Biochemist: What is the target, and where does the binder sit?

Structural biologist: It is cyclic pyranopterin monophosphate synthase, an enzyme of molybdenum cofactor biosynthesis. The site spans a helix, a neighbouring strand and a charged loop. All structures and outcomes here are computed, not measured.

Biochemist: The target sequence is: MGKEDSPLTHFDAAGRPRMVDVTQKAETAREAVASGFVRMSAEALEIVRTRRGKKGDAAATAELAGVMGAKRAADLIPLCHPLPLSSVAVEAAPDEAAGGVRVTARVKTTARTGVEMEALAAVSVACLTLYDMLKAADRSMSIETVALVEKTGGASGDYRRDGDS

The starting 77-residue minibinder is: GFDPMIEVLEELKFDELSPDMIVHIVEIVAKVYEENSENEEGKKTMKKLKKLVKENAKKMDQKQKKEALQIMIELLQ

This is the structural model for those sequences.
Amino acid sequence: MGKEDSPLTHFDAAGRPRMVDVTQKAETAREAVASGFVRMSAEALEIVRTRRGKKGDAAATAELAGVMGAKRAADLIPLCHPLPLSSVAVEAAPDEAAGGVRVTARVKTTARTGVEMEALAAVSVACLTLYDMLKAADRSMSIETVALVEKTGGASGDYRRDGDS
Amino acid sequence: GFDPMIEVLEELKFDELSPDMIVHIVEIVAKVYEENSENEEGKKTMKKLKKLVKENAKKMDQKQKKEALQIMIELLQ
Repeated sequence: MGKEDSPLTHFDAAGRPRMVDVTQKAETAREAVASGFVRMSAEALEIVRTRRGKKGDAAATAELAGVMGAKRAADLIPLCHPLPLSSVAVEAAPDEAAGGVRVTARVKTTARTGVEMEALAAVSVACLTLYDMLKAADRSMSIETVALVEKTGGASGDYRRDGDS
Repeated sequence: GFDPMIEVLEELKFDELSPDMIVHIVEIVAKVYEENSENEEGKKTMKKLKKLVKENAKKMDQKQKKEALQIMIELLQ
């Protein structure tokens, strides 16, 4: 094996783009969880909570868009490879105490590489969809703290973000 | 209101969806359909869900089929 901390690269020594070579890694169960938050006015949050937006159910639409985002991560992120995904679960849940909608995505596969980017893409696309559907009610919404929460599987080991639930 | 959600469903390549993703999609749509079961948009969405499940039935195990069907039966009540 190369050095234990040597990541695969997307460029050759001449600086030219190349596909990441993953043929040397074992296929293992891989899982990643990401989260994000869309801060919004009480008016916008009520629209989400009651499912009465003029463009339809903002939370459900964002959840579906997040599934699409996970599947299309390789289309959006230049160095991300297409991966077949065995599970994508996206939840957009209103949180009145925090003043917004919390988005989480859990992505699973069996592959030679992890699914962190797919989970992050799912959350990001869901958050953008919430903004798009609610912007008439609140142009001042912000998408905050899009982050990897945990990942499991793979040779580089597991990860869990401190202080997150 | 179902137009953005129907648009997203049409962009999903159903032949590339895993059984777990199909069940999750059914769950998401079920939350919306319950409030809109009698309008034309709700009927179109349910038709698309039925097609999705039917086209992918071969790759679903018995538990996944039961779960998806139970969700859809509850919507029709």

The first round is p.Asp20Thr+p.His24Phe. What do those binder residues touch?

Structural biologist: Asp20 rests on the target's Ser87, while His24 lies against Ala89 and hydrogen-bonds to the Val90 backbone. Predicted affinity is far lower, with no reliable pose. Phenylalanine cannot make that bond, though either substitution could be responsible.

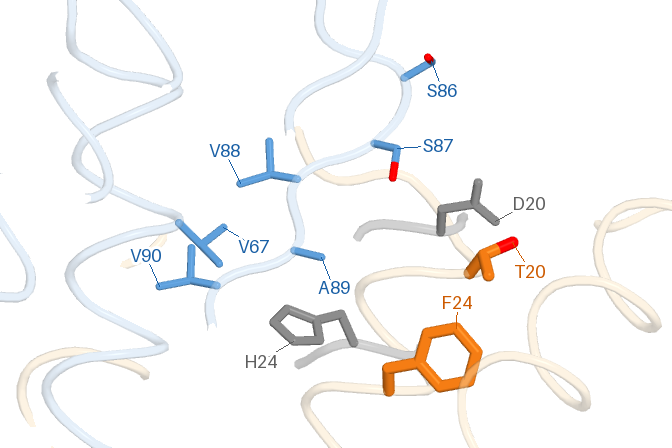
The p.Asp20Thr+p.His24Phe variant on the earlier pose near Ser87, Ala89 and Val90, with old side chains gray, new ones orange and target residues blue. Only one of the repeated predictions is pictured each time, with dashes for its possible hydrogen bonds; the description keeps to bonds found in a majority of the models.

Biochemist: What about p.Phe14Asp+p.Asp15Glu?

Structural biologist: Neither original residue touches the target consistently. The modelled interface improves, making this the current lead. Asp14 makes no steady contact, but Glu15 lies against the target's Lys71 and forms a salt bridge with Arg72. Its extra reach may help, although the two changes aren't separated.

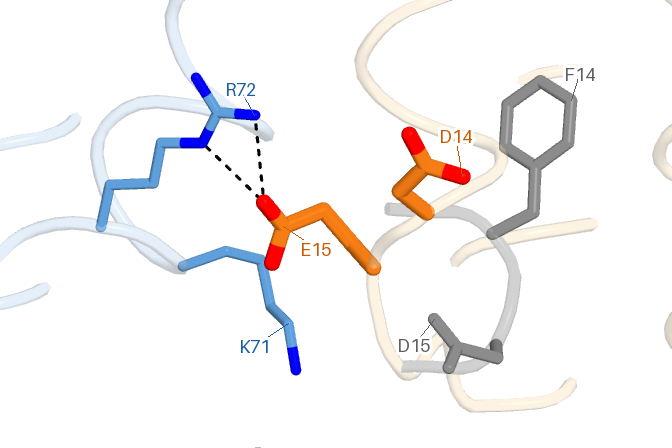
The p.Phe14Asp+p.Asp15Glu substitutions near Lys71 and Arg72, with the old binder on the new pose.

Biochemist: And p.Val8Glu, in the first helix?

Structural biologist: Val8 sits against the target's Leu64. The variant is predicted to bind more weakly. Glu8 keeps that contact and adds Ala65, but the binder's Glu11 loses Met68 and Glu15 stops packing against Arg72. A charge probably suits this nonpolar patch poorly.

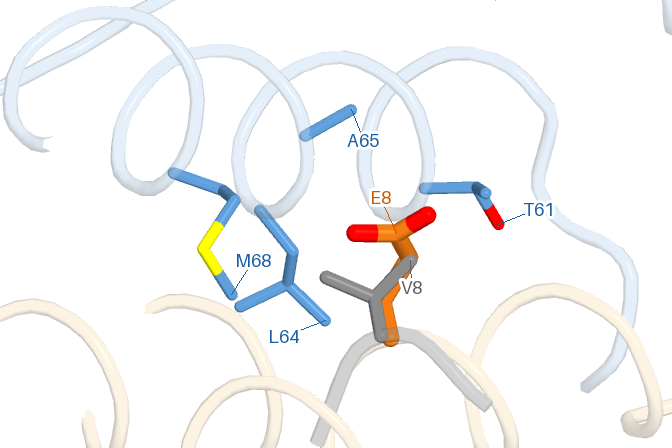
The p.Val8Glu substitution beside Leu64, Ala65 and Met68.

Biochemist: What does p.Glu15Ile do?

Structural biologist: It replaces the loop glutamate that meets the target's Lys71 and Arg72. Predicted affinity is much higher, and this becomes the current lead. Ile15 touches both and adds Met68, while the binder's Val8, Met21 and Val29 gain Ala65, Val67 and Leu64 respectively. Here, wider nonpolar packing seems to outweigh losing salt bridges to the target's Arg72 and Glu63.

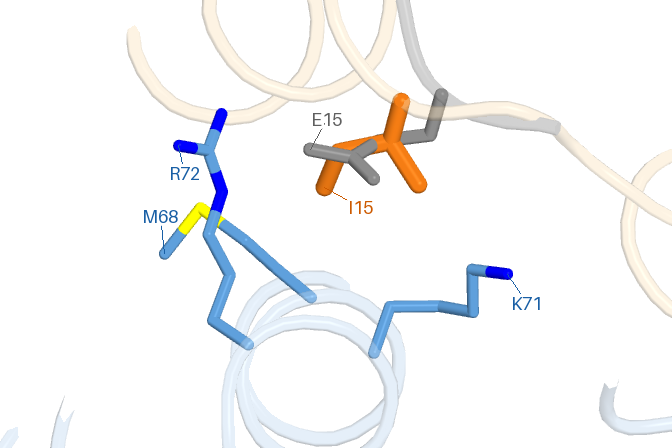
The p.Glu15Ile substitution beside Met68, Lys71 and Arg72.

Biochemist: How about p.His24Ala+p.Asn36Asp?

Structural biologist: His24 bonds to the target's strand, and Asn36 grazes its Arg51 and Gly53. The modelled interface deteriorates sharply. Asp36 meets Lys54 and hydrogen-bonds to the Lys55 backbone, but Ala24 only brushes Val88, and the binder's Met5, Leu9 and Glu16 lose contacts. Giving up the strand hydrogen bond is a plausible cause.

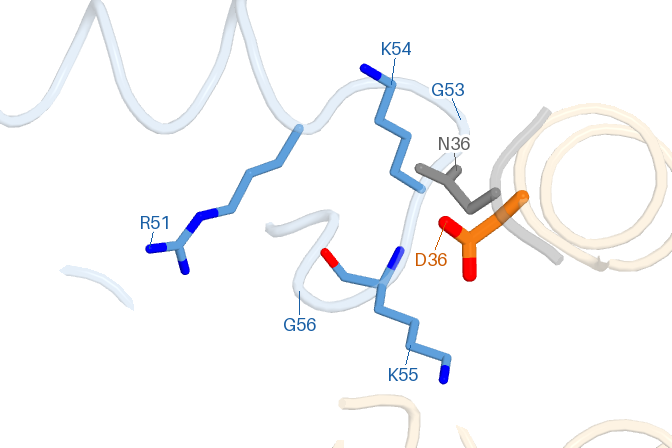
The p.Asn36Asp substitution near Arg51, Gly53, Lys54 and Lys55.

Biochemist: And p.Leu9Gly+p.His24Leu?

Structural biologist: Leu9 leans on the target's Leu64, and His24 on Ala89 and Val90. This is expected to be a far weaker binder, without a dependable pose. Glycine removes packing and may loosen the helix, while leucine's side chain cannot hydrogen-bond; either could matter.

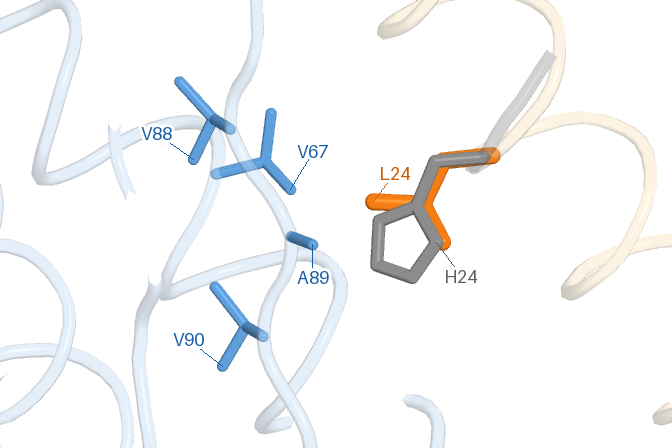
The p.His24Leu substitution on the earlier pose, near Val88, Ala89 and Val90.

Biochemist: What happens with p.Ile15Asp+p.Asn36Gln?

Structural biologist: Ile15 covers the target's Met68, Lys71 and Arg72, while Asn36 skims its loop. The pair is predicted to bind much worse. Asp15 makes only a salt bridge to Arg72, Gln36 remains peripheral, and the binder's Val29 leaves Leu64. Lost packing may be why, despite a new backbone hydrogen bond between the binder's Glu11 and Arg72.

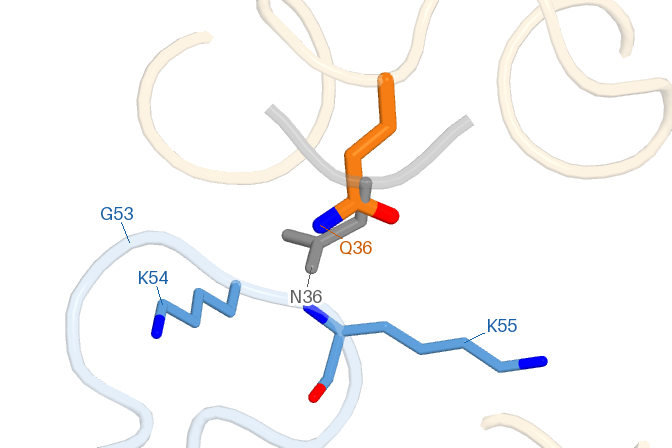
The p.Asn36Gln substitution near Gly53, Lys54 and Lys55, with the old binder on the new pose.

Biochemist: And p.Met5Leu+p.Ile15Lys?

Structural biologist: Met5 spans the target's Ala60, Thr61 and Leu64, and Ile15 contacts Met68, Lys71 and Arg72. Predicted affinity is much lower, and the placement is uncertain. Lysine could be repelled by those basic residues, or leucine may fit less well than flexible methionine.

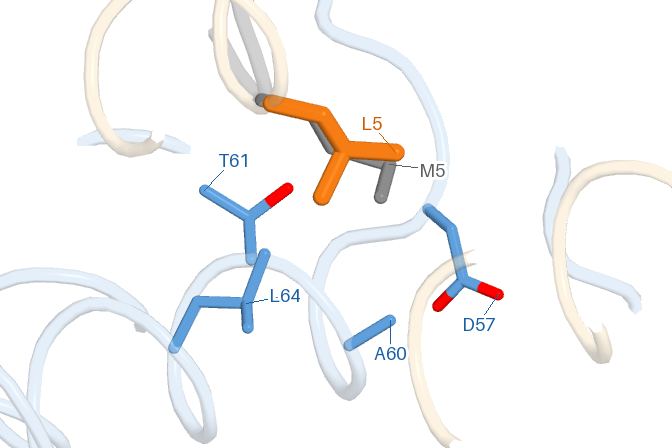
The p.Met5Leu substitution beside Ala60, Thr61 and Leu64.

Biochemist: What of p.His24Phe+p.Val32Leu?

Structural biologist: His24 holds the target's Val90 backbone, whereas Val32 hardly reaches its Ala60. The variant is predicted to bind far more weakly and has no convincing pose. Losing histidine's bond is again a suspect, though never an isolated one.

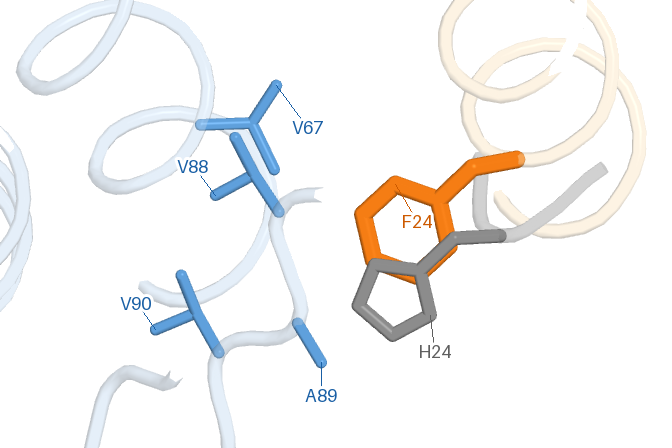
The p.His24Phe substitution beside Val88, Ala89 and Val90.

Biochemist: How does p.Asp20Thr+p.Val32Glu fare?

Structural biologist: Asp20 contacts the target's Ser87, and Val32 brushes Ala60. The modelled interface deteriorates badly, leaving no trustworthy pose. Glutamate might be repelled by the target's Asp57, but Thr20 could equally be the cause.

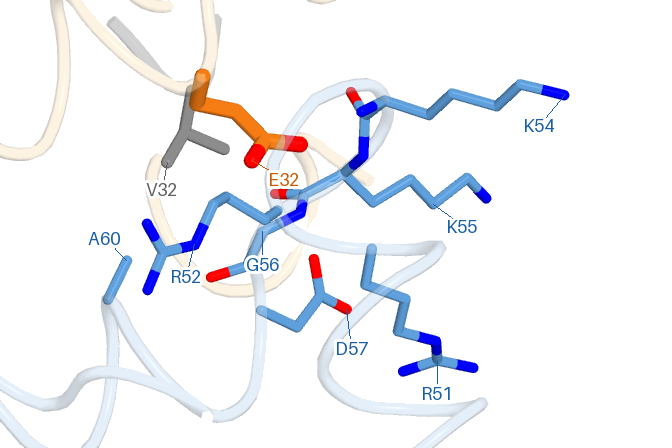
The p.Val32Glu substitution on the earlier pose, near Lys55, Asp57 and Ala60.

Biochemist: And p.Leu12Ile+p.Glu35Asp?

Structural biologist: Leu12 rests on the target's Met68, and Glu35 lightly touches Arg52, Gly53 and Lys54. Conservative as they are, the substitutions give a much lower predicted affinity and no clear pose. Isoleucine's branching may disturb the helix, or aspartate may be too short.

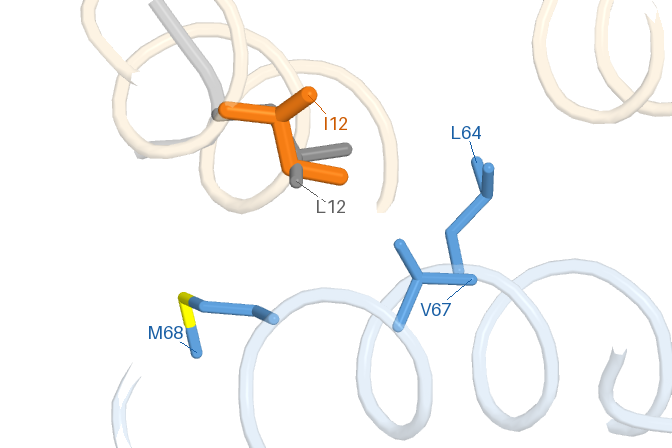
The p.Leu12Ile substitution beside Leu64, Val67 and Met68.

Biochemist: What about p.Ser18Tyr alone?

Structural biologist: Ser18 nestles against the target's Ser86 and hydrogen-bonds to its backbone. With tyrosine, the design is expected to be a much weaker binder, and no reliable pose emerges. The ring is probably too bulky to preserve that close approach.

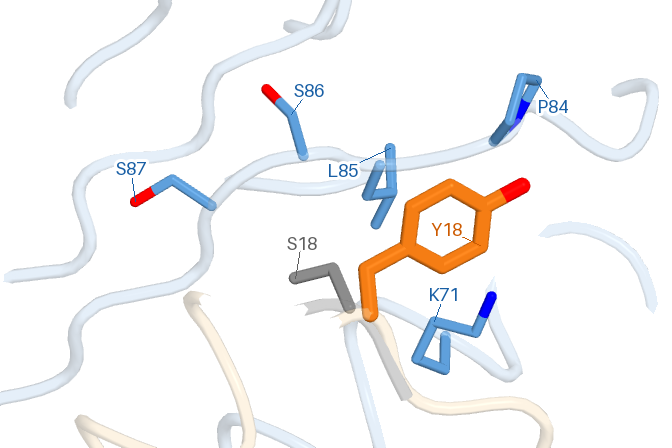
The p.Ser18Tyr substitution beside Leu85, Ser86 and Ser87.

Biochemist: And p.Gly1Lys+p.Val32Met?

Structural biologist: Gly1 grazes the target's Lys55 and Asp57, and Val32 its Ala60. This variant is predicted to bind far worse, with its position unresolved. Such faint contacts don't explain the result.

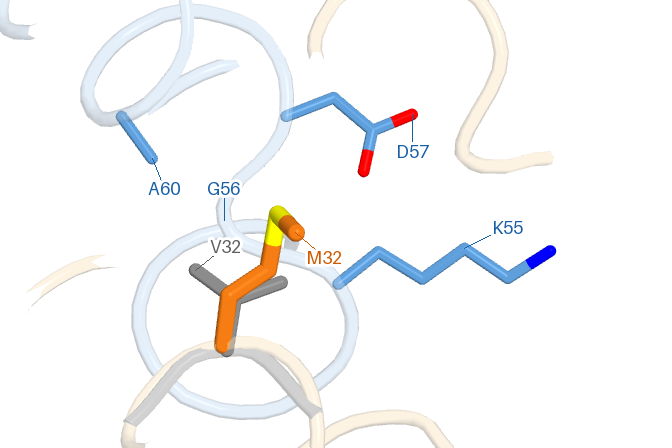
The p.Val32Met substitution on the earlier pose, near Gly56, Asp57 and Ala60.

Biochemist: What does p.Val29Leu+p.Val32Met give?

Structural biologist: Val29 meets the target's Leu64, with Val32 just touching Ala60. The modelled interface deteriorates greatly, again without a credible pose. Larger side chains may crowd the target's helix.

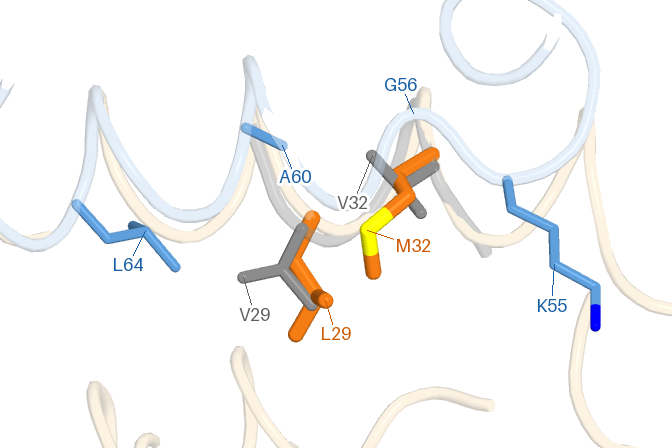
The p.Val29Leu+p.Val32Met variant on the earlier pose, near Ala60 and Leu64.

Biochemist: And p.Ile15Glu+p.Leu52Val?

Structural biologist: Ile15 lies on the target's Met68, Lys71 and Arg72, while the binder's Leu52, in its third helix, has no steady target contact. The pair is predicted to bind more tightly and becomes the current lead. Glu15 restores the Arg72 salt bridge but gives up Met68, and the binder's Val8 and Met21 lose Ala65 and Val67. Only Val52 distinguishes this from the earlier Glu15 lead, which points to it as the source of the gain. It makes no steady contact either, so the effect is presumably indirect.

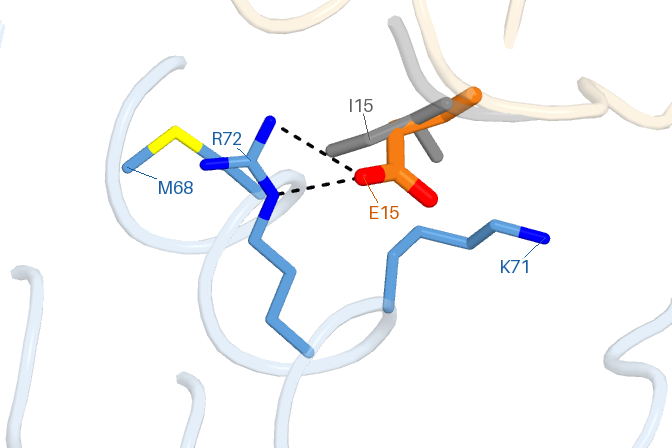
The p.Ile15Glu substitution beside Met68, Lys71 and Arg72.

Biochemist: Which design is best overall?

Structural biologist: That one, carrying p.Phe14Asp+p.Asp15Glu+p.Leu52Val. It has a confident pose and is predicted to bind far better than the start. Its sequence is: GFDPMIEVLEELKDEELSPDMIVHIVEIVAKVYEENSENEEGKKTMKKLKKVVKENAKKMDQKQKKEALQIMIELLQ

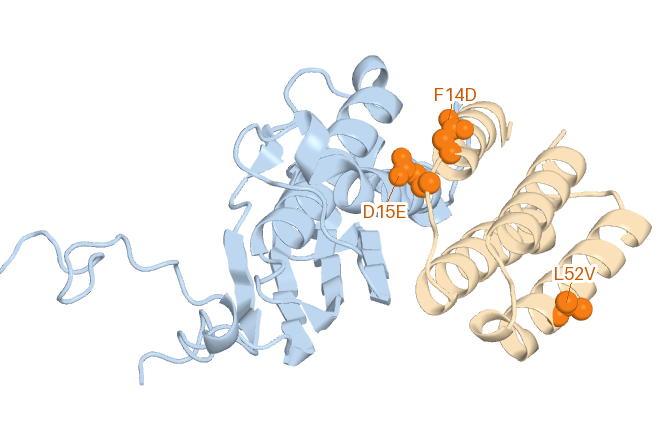
The final complex, with the target pale blue, the binder pale orange and side chains that differ from the start as orange spheres.

Biochemist: So what does this target want?

Structural biologist: The predictions favor nonpolar side chains at binder positions 5, 8, 9, 12, 25, 28 and 29, covering the target's helix around Leu64 and Met68. Along the target's strand, they favor Met21 for packing and Ser18 and His24 for hydrogen bonds to its backbone. Its Arg72 and Arg51 pair with the binder's Glu11 and Glu35. Binder position 15 suits either glutamate for a salt bridge or isoleucine for packing.

They argue against glutamate at binder position 8 and a bulky ring at 18. They also disfavor replacing His24 or Asp20, enlarging Val32, and putting aspartate or lysine at 15, though that evidence comes only from paired substitutions.